Mutating a nanobody against a bacterial SnoaL-like protein

The starting design was a 124-residue nanobody that had no well-defined seat on its target, a bacterial SnoaL-like domain-containing protein. None of the binders here was made or assayed, so every structure and every effect on binding is a prediction.

Target sequence: MEAVNKQLLRHVYGEISKGNVQPLLDSLADDVEWTIIGSTALSGTSRGKQEVIDKLLKPIRARLADGPIVFQPERFIAEGEYVVMQAKGRATALSGKPYNNTYCIVCRIVDGKVKEMIDYVDTELITTALGA

Starting nanobody: QVQLQESGGGLVQAGGSLRLSCAASGRTSTIFKMGWFRQAPGKEREFVATVFDGLDITVYADFVKGRFTLSRDNAKNMVYLQMNSLKPEDTAVYYCGASKSFAGYRKPSDYNYWGQGTQVTVSS

A model of the two together, with the target as the first chain:
């Protein structure tokens, strides 16, 4: 199960990097909870698929200039239902500033569906690159 | 537009073996997983096993307990279910399923395409 869960995340983020979010959306449980840490304008917990789309995915996409965030996974750690992905992101903000965040994403996957997701990221970069 | 065709069902005595085959045709490049479900009379279709494209990983239902082996011939878009040590409770129509999504695997709703089914009957 742990290997299948790691590959789900690898596939999802690989497709996001190509501009295809449908695998991500398909992977979310109906009752998913997705948190971005901190106190930035993008921080907080979205509950359910529609809220994730409206409060997380769309606001992030609206702040990017050239294309999706391209994720480069560096490490996957899995135990039980949990998978942690460490990754670098590459993107350009609307301001033209680089938005090359560092990600530690903690994900709980049950029966091949994402139930919980927490993005541990550089929140100062969110503010300085996406907020300005 | 993917078509799935099962074969290999039949009647077998308890303790016996059968090998089911599922052939996929059409736009098969969009398939991320293929697997088997079964349905006994009066029951819901239940998960048996699935293999994910590009992985050497197969997931089995708990009741399988090593008795069934799912394998894939990538060149032919075929999956095979080798069923050994068959029991009367394995009697069901076996359905091949395929999906355009990597996500999920235990529910029939996780699959986009289905074959017509092949009957497996295990006599005591």
């Amino acid at each position: 199960m742990e290997a299948v869960n790691k590959q789900l995340l690898r596939h999802v983020y690989g497709e996001i990097s190509k501009g295809n979010v449908q695998p991500l959306l398909d992977s979310l449980a109906d009752d998913v909870e997705w948190t971005i840490i901190g106190s930035t304008a993008l921080s907080g917990t979205s509950r359910g698929k529609q809220e994730v789309i409206d409060k997380l995915l769309k606001p992030i996409r609206a702040r990017l200039a050239d294309g999706p965030i391209v994720f480069q996974p560096e490490r996957f750690i899995a135990e039980g239902e949990y998978v942690v992905m460490q990754a670098k992101g590459r993107a350009t903000a609307l301001s033209g500033k680089p938005y090359n965040n560092t990600y530690c994403i903690v994900c709980r996957i049950v029966d091949g569906k994402v139930k919980e997701m927490i993005d541990y990221v550089d929140t100062e970069l969110i503010t300085t690159a996406l907020g300005a | 537009q993917v078509q799935l065709q099962e074969s290999g069902g039949g009647l077998v005595q308890a303790g016996g073996s059968l090998r089911l085959s599922c052939a996929a045709s059409g736009r098969t490049s969009t398939i991320f997983k293929m697997g088997w479900f079964r349905q006994a009379p009066g029951k819901e279709r239940e998960f048996v096993a699935t293999v994910f494209d590009g992985l050497d990983i197969t997931v089995y239902a708990d009741f399988v307990k090593g008795r069934f082996t799912l394998s894939r011939d990538n060149a032919k878009n075929m999956v095979y279910l080798q069923m050994n040590s068959l029991k009367p409770e394995d009697t069901a129509v076996y359905y091949c399923g395929a999906s355009k999504s990597f996500a999920g695997y235990r529910k029939p709703s996780d699959y986009n395409y289905w074959g017509q089914g092949t009957q497996v009957t295990v006599s005591s």

Residues are numbered straight along each chain, without an antibody numbering scheme, and belong to the nanobody unless identified as the target's. Each mutant was built on the best design so far, the working design, and compared with it.

The first mutant paired L to S at position 55, in CDR2, with D to L at position 110, in CDR3. With the nanobody unplaced, neither original residue had an identifiable partner. The predicted binding outlook for the pair was negative, and the starting design was kept. One loop had given up a hydrophobic side chain while the other gained one at the cost of a charge, but the complex remained too uncertain to say which mattered.

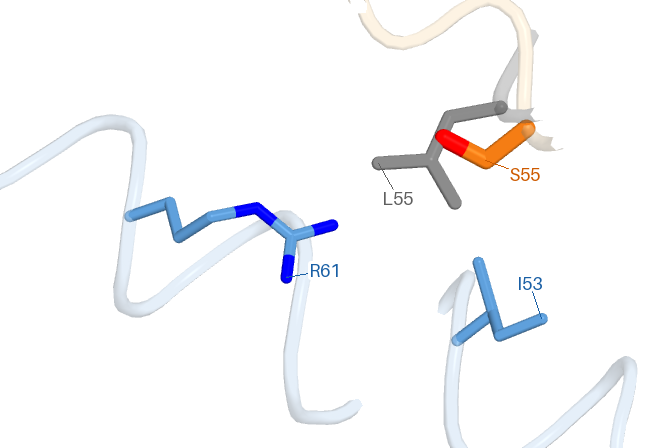
L to S at position 55, with the old binder laid onto the new pose, the old side chain in gray, the new one in orange, and target I53 and R61 in blue. In every panel, a dashed line is a polar contact in that particular model; the text follows the consensus of the predictions, so the two can differ.

Next came I to V at position 57, in CDR2, with Y to R at position 105, in CDR3, again at sites with no dependable contacts. In the prediction, these mutations seemed to diminish affinity, and they were dropped. Valine is one carbon smaller than isoleucine, and arginine puts a flexible cation where an aromatic ring had been. No clear binding mode emerged to connect either change to the loss.

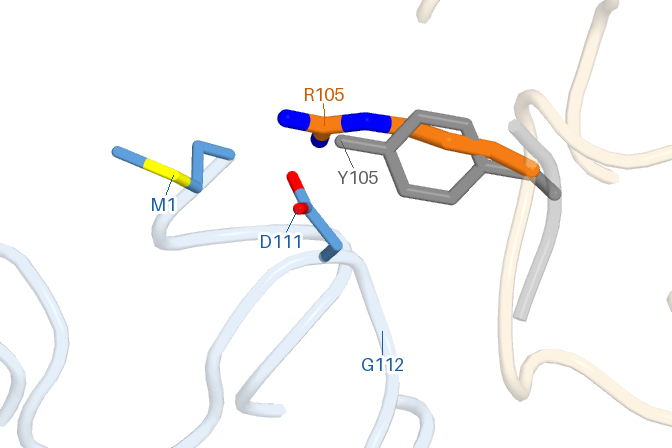
Y to R at position 105, with target M1, D111 and G112.

G to L at position 104 gave a bulky side chain to a CDR3 glycine whose surroundings were undefined. Put simply, the mutation was predicted to make the nanobody stick less tightly, so the glycine stayed. The mutant could not be placed reliably either. Glycine allows backbone angles that other residues find costly, so leucine may have strained the loop or simply taken up too much room.

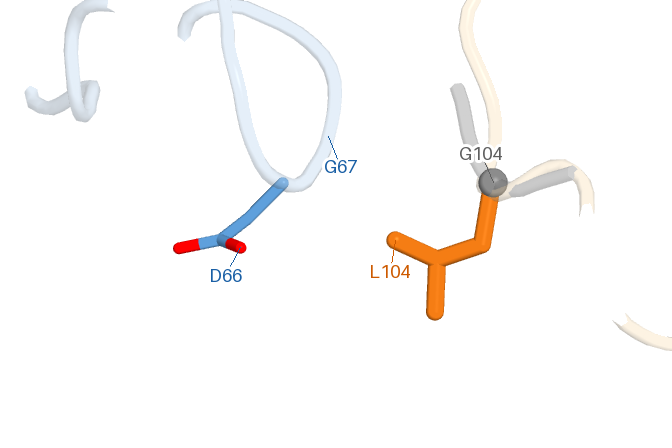
G to L at position 104, with the old binder laid onto the new pose and target D66 and G67 drawn.

D to W at position 110 exchanged a small acidic residue, still without an assignable partner, for the largest aromatic one. The modelling suggested that this hindered recognition of the target, and it was set aside. The orientation remained unresolved. Both hydrophobic replacements at this position had now appeared in poorer designs, which hinted that the aspartate was useful, although only tryptophan had been tried alone.

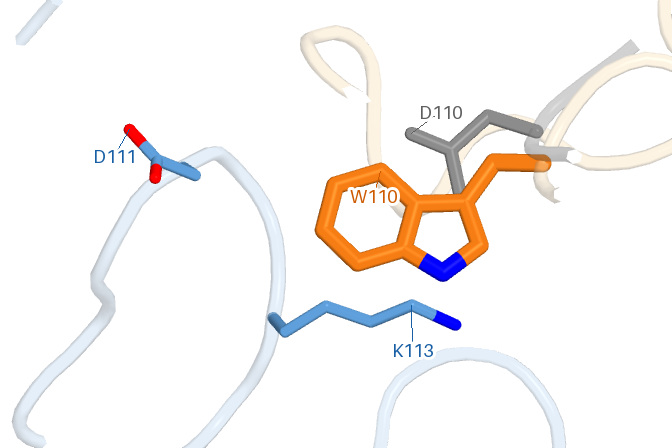
D to W at position 110, with target D111 and K113.

G to A at position 104 added just a methyl group to the CDR3 glycine, whose contacts were still unknown. The expected effect on affinity was detrimental, and the working design was unchanged. There was again no trustworthy interface to inspect. Since alanine and leucine had both fared worse, the position plausibly needed the backbone freedom of glycine or had no space for a side chain.

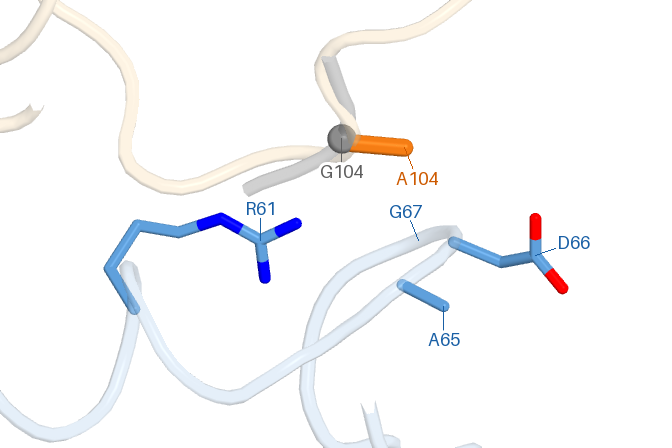
G to A at position 104, with the old binder laid onto the new pose and target R61, A65, D66 and G67 drawn.

The same G to A at position 104 was then combined with Y to T at position 105, neither site having an established partner. With both applied, predicted binding was reduced, and neither was retained. The nanobody still had no settled position. A smaller, beta-branched neighbor evidently did not rescue the alanine, though the threonine's own effect could not be separated out.

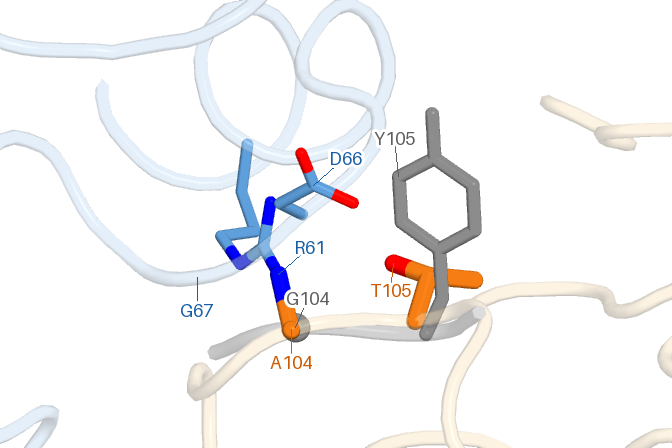
Y to T at position 105 and G to A at position 104, with the old binder laid onto the new pose and target R61, D66 and G67 drawn.

Another mutant joined L to V at position 55, in CDR2, to F to P at position 102, in CDR3. Neither old residue had contacts that could be trusted. The predicted binding outlook was strongly positive, and this became the working design. The nanobody now took a defined position against the target's N-terminal helix, with V55 resting on target A3 and P102 nestled against target Q7, L8 and H11. Residues three or four apart share a face of a helix, so these formed one patch. Proline may have stiffened CDR3 in a suitable shape while offering a compact ring to that patch, and the shorter valine may have let CDR2 approach closely. Because they arrived together, the gain belonged to the pair.

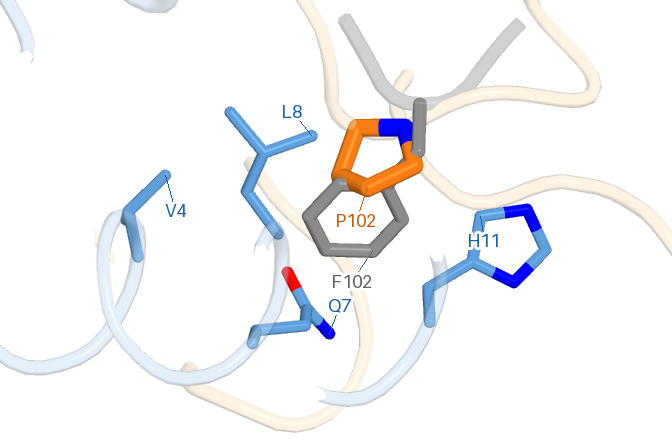
F to P at position 102, with target V4, Q7, L8 and H11.

On that background, D to N at position 53 altered a CDR2 residue that made a backbone hydrogen bond to target Q7. The modelling suggested that recognition of the target was essentially unaffected, and the aspartate was kept. Asparagine made the same bond. The two residues are nearly the same shape, and a bond made through the main chain probably depended little on the side chain's charge.

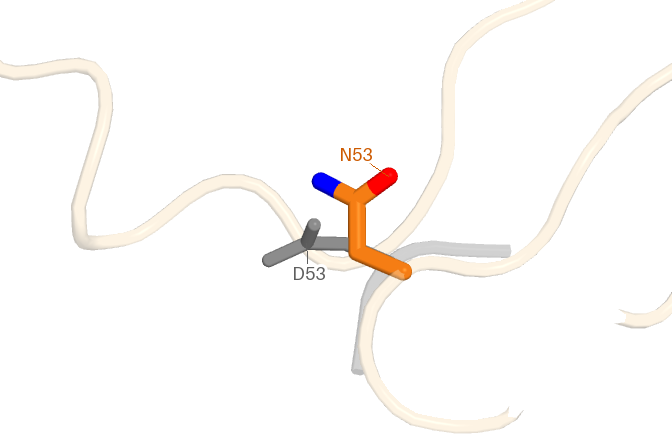
D to N at position 53, with no target residue near enough to be drawn.

I to V at position 57 then reappeared, alongside Y to I at position 105. I57 lay against target V4, while Y105 both leaned on target D111 and hydrogen bonded to it. The expected effect on affinity was beneficial, and both mutations entered the working design. V57 still touched target V4. I105 gave up the hydrogen bond but stayed against target D111 and also reached target M1, while the neighboring R106 lost its packing against target D111. A hydrogen bond on a protein surface competes with water, so trading it for nonpolar contact with a methionine may have been worthwhile. That reading would also suit the poorer results with polar arginine and threonine at 105, but those came on a different background, and no change at 57 or 105 was tried alone.

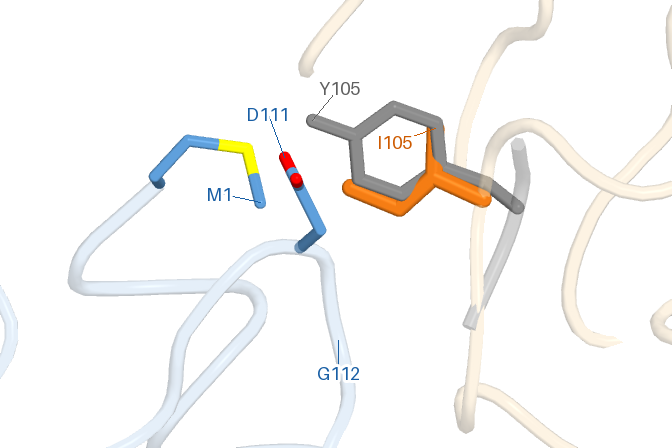
Y to I at position 105, with target M1, D111 and G112.

F to G at position 52 removed a CDR2 aromatic ring that sat against target V4. This seemed to diminish predicted affinity severely, and the mutant was discarded. The nanobody no longer had a reliable position on the target. As a single mutation, it pointed directly to F52, whose ring probably covered the hydrophobic valine on the target helix. Glycine would have left a gap there and may also have loosened the loop.

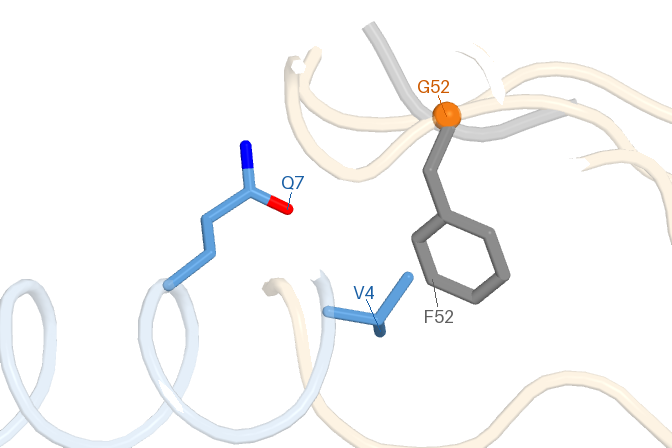
F to G at position 52, with the mutant laid onto the earlier design's pose and target V4 and Q7 drawn.

In CDR3, K to Y at position 100 was combined with P to T at position 102. K100 only grazed target H11, whereas P102 contacted target Q7, L8 and H11. Put simply, the pair was predicted to make the nanobody stick far less tightly, and it was not carried forward. The defined binding mode disappeared. Losing the proline's fit and backbone restraint was the likelier cause, although a bulky tyrosine at 100 could also have interfered.

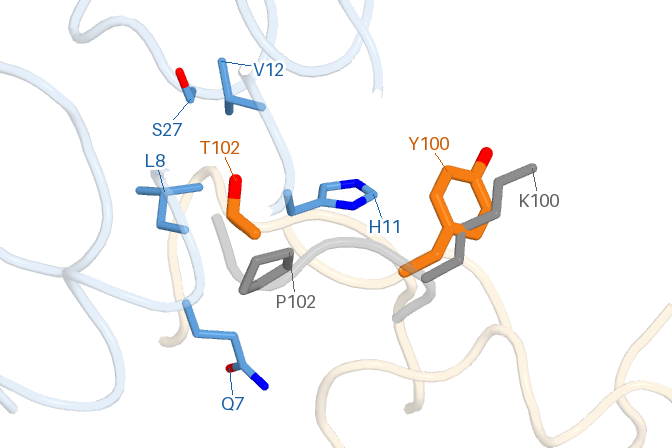
P to T at position 102 and K to Y at position 100, with the mutant laid onto the earlier design's pose and target Q7, L8, H11, V12 and S27 drawn.

The next mutant carried F to I at position 32, in CDR1, and V to P at position 59, in CDR2. F32 lay across target Q7 and H11, and V59 just brushed target M1. The modelling suggested that these mutations hindered recognition, so the working design stood. I32 reached target H11 but no longer target Q7, and P59 remained marginal at target M1. Elsewhere, V55 picked up target V4, V57 picked up target M1, and I105 formed a main-chain hydrogen bond with the backbone of target D111, yet these additions did not compensate. Isoleucine may have covered the helix less well than the flat ring, or proline may have strained the backbone at 59.

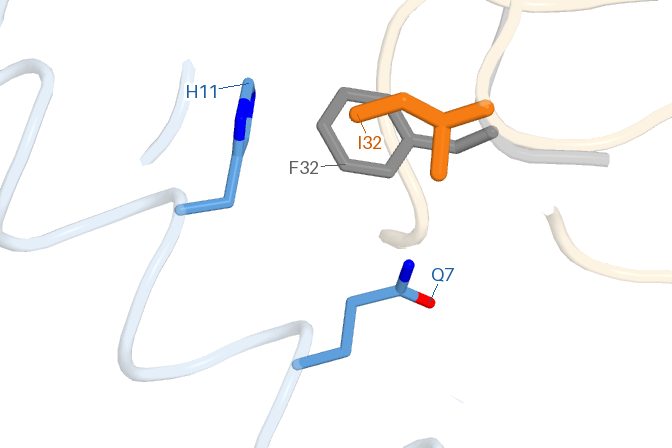
F to I at position 32, with target Q7 and H11.

K to R at position 100 and P to R at position 102 changed the lysine at the edge of target H11 and the proline against target Q7, L8 and H11. The expected effect on affinity was strongly detrimental, and both were rejected. The mutant could not be placed with any certainty. Lysine to arginine is a conservative change, so suspicion again fell on position 102. Both mutants that removed the proline had lost their seat, although each had also altered position 100.

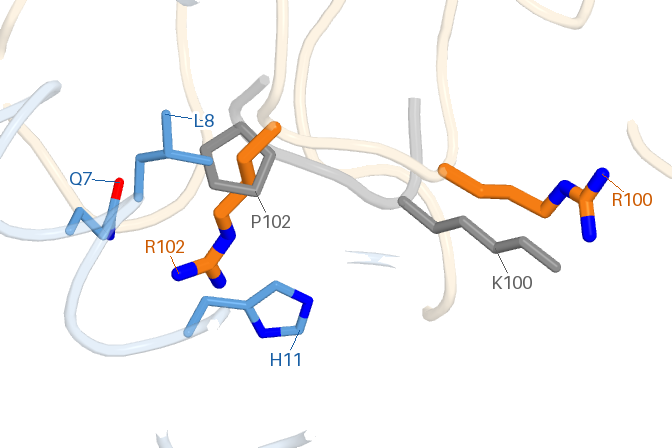
P to R at position 102 and K to R at position 100, with target Q7, L8 and H11.

G to R at position 54 put a long, charged side chain on a CDR2 residue that had no consistent contact with the target. With this applied, predicted binding was enhanced, and R54 joined the working design. The arginine itself only skimmed target Q7. Around it, V55 gained contacts with target V4 and Q7, while D53 lost its backbone hydrogen bond to target Q7. The benefit was therefore probably indirect, with the loop settling so that its valine lay more fully against the helix.

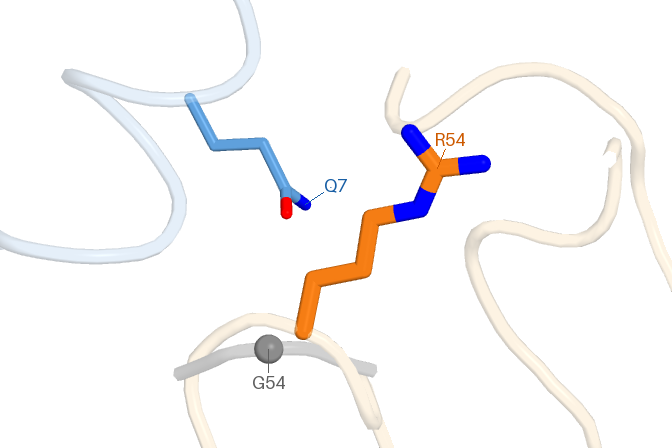
G to R at position 54, with target Q7.

T to S at position 30, in CDR1, came with S to E at position 109, in CDR3. Neither original residue engaged the target in a sustained way. The mutations seemed to leave predicted affinity intact, and they were not adopted. The new residues found no regular partners either, which probably explains why removing a methyl group and adding a negative charge made so little difference.

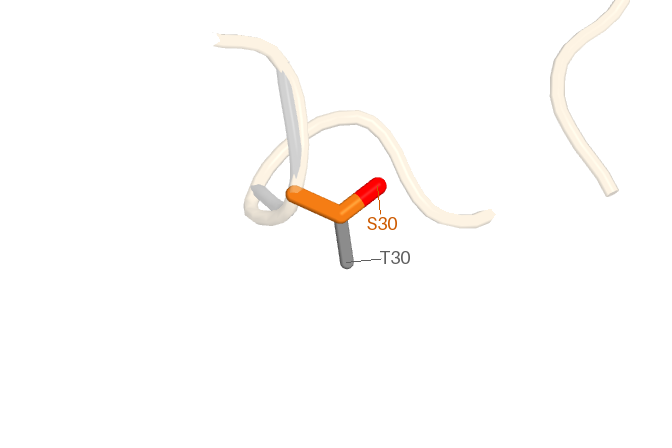
T to S at position 30, with no target residue near enough to be drawn.

The best design overall thus carried G to R at position 54, L to V at position 55, I to V at position 57, F to P at position 102 and Y to I at position 105. It was predicted to bind far better than the starting nanobody, and its interface was modelled with confidence.

Final nanobody: QVQLQESGGGLVQAGGSLRLSCAASGRTSTIFKMGWFRQAPGKEREFVATVFDRVDVTVYADFVKGRFTLSRDNAKNMVYLQMNSLKPEDTAVYYCGASKSPAGIRKPSDYNYWGQGTQVTVSS

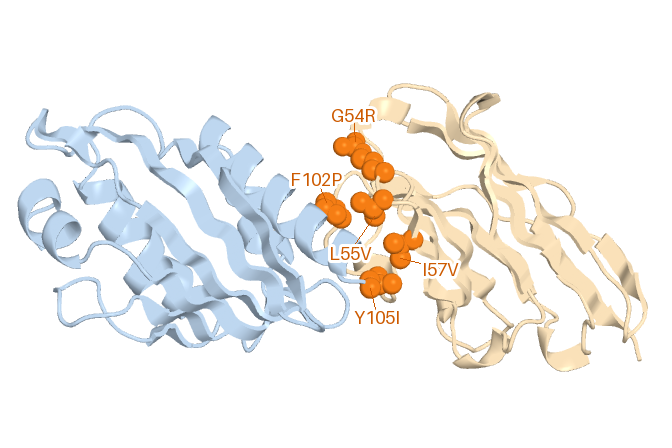
The whole final complex, with the target in pale blue, the nanobody in pale orange and the side chains that differ from the start as orange spheres.

Taken together, the predictions favored a binder that covered the target's N-terminal helix with aromatic rings and compact nonpolar side chains. F52 and V57 met target V4, and V55 spanned target A3, V4 and Q7, apparently helped by the arginine beside it. Farther along, F32 lay on target Q7 and H11, and P102 on target Q7, L8 and H11. The evidence was most direct for the ring at 52, and strong for proline at 102, though there it always came from paired mutations.

The favored design also used CDR3 to hold an adjoining patch. A103 touched target S27, G104 made a backbone-to-backbone hydrogen bond with target G112, and the aliphatic I105 lay against the target loop residues M1, D111 and G112. Complementary charges completed the site, with salt bridges from R106 to target D111 and from D110 to target K113 on a strand. Those contacts offer a tentative reason to keep glycine at 104 and an acid at 110, although their replacements were tried before the nanobody had a defined position.

The predictions tolerated the changes tried at 30, 53 and 109. They argued against stripping the ring from 52, replacing the proline at 102, adding a side chain at 104, making 110 hydrophobic, or combining isoleucine at 32 with proline at 59. On this target, they favored close nonpolar fit even where it cost an individual hydrogen bond.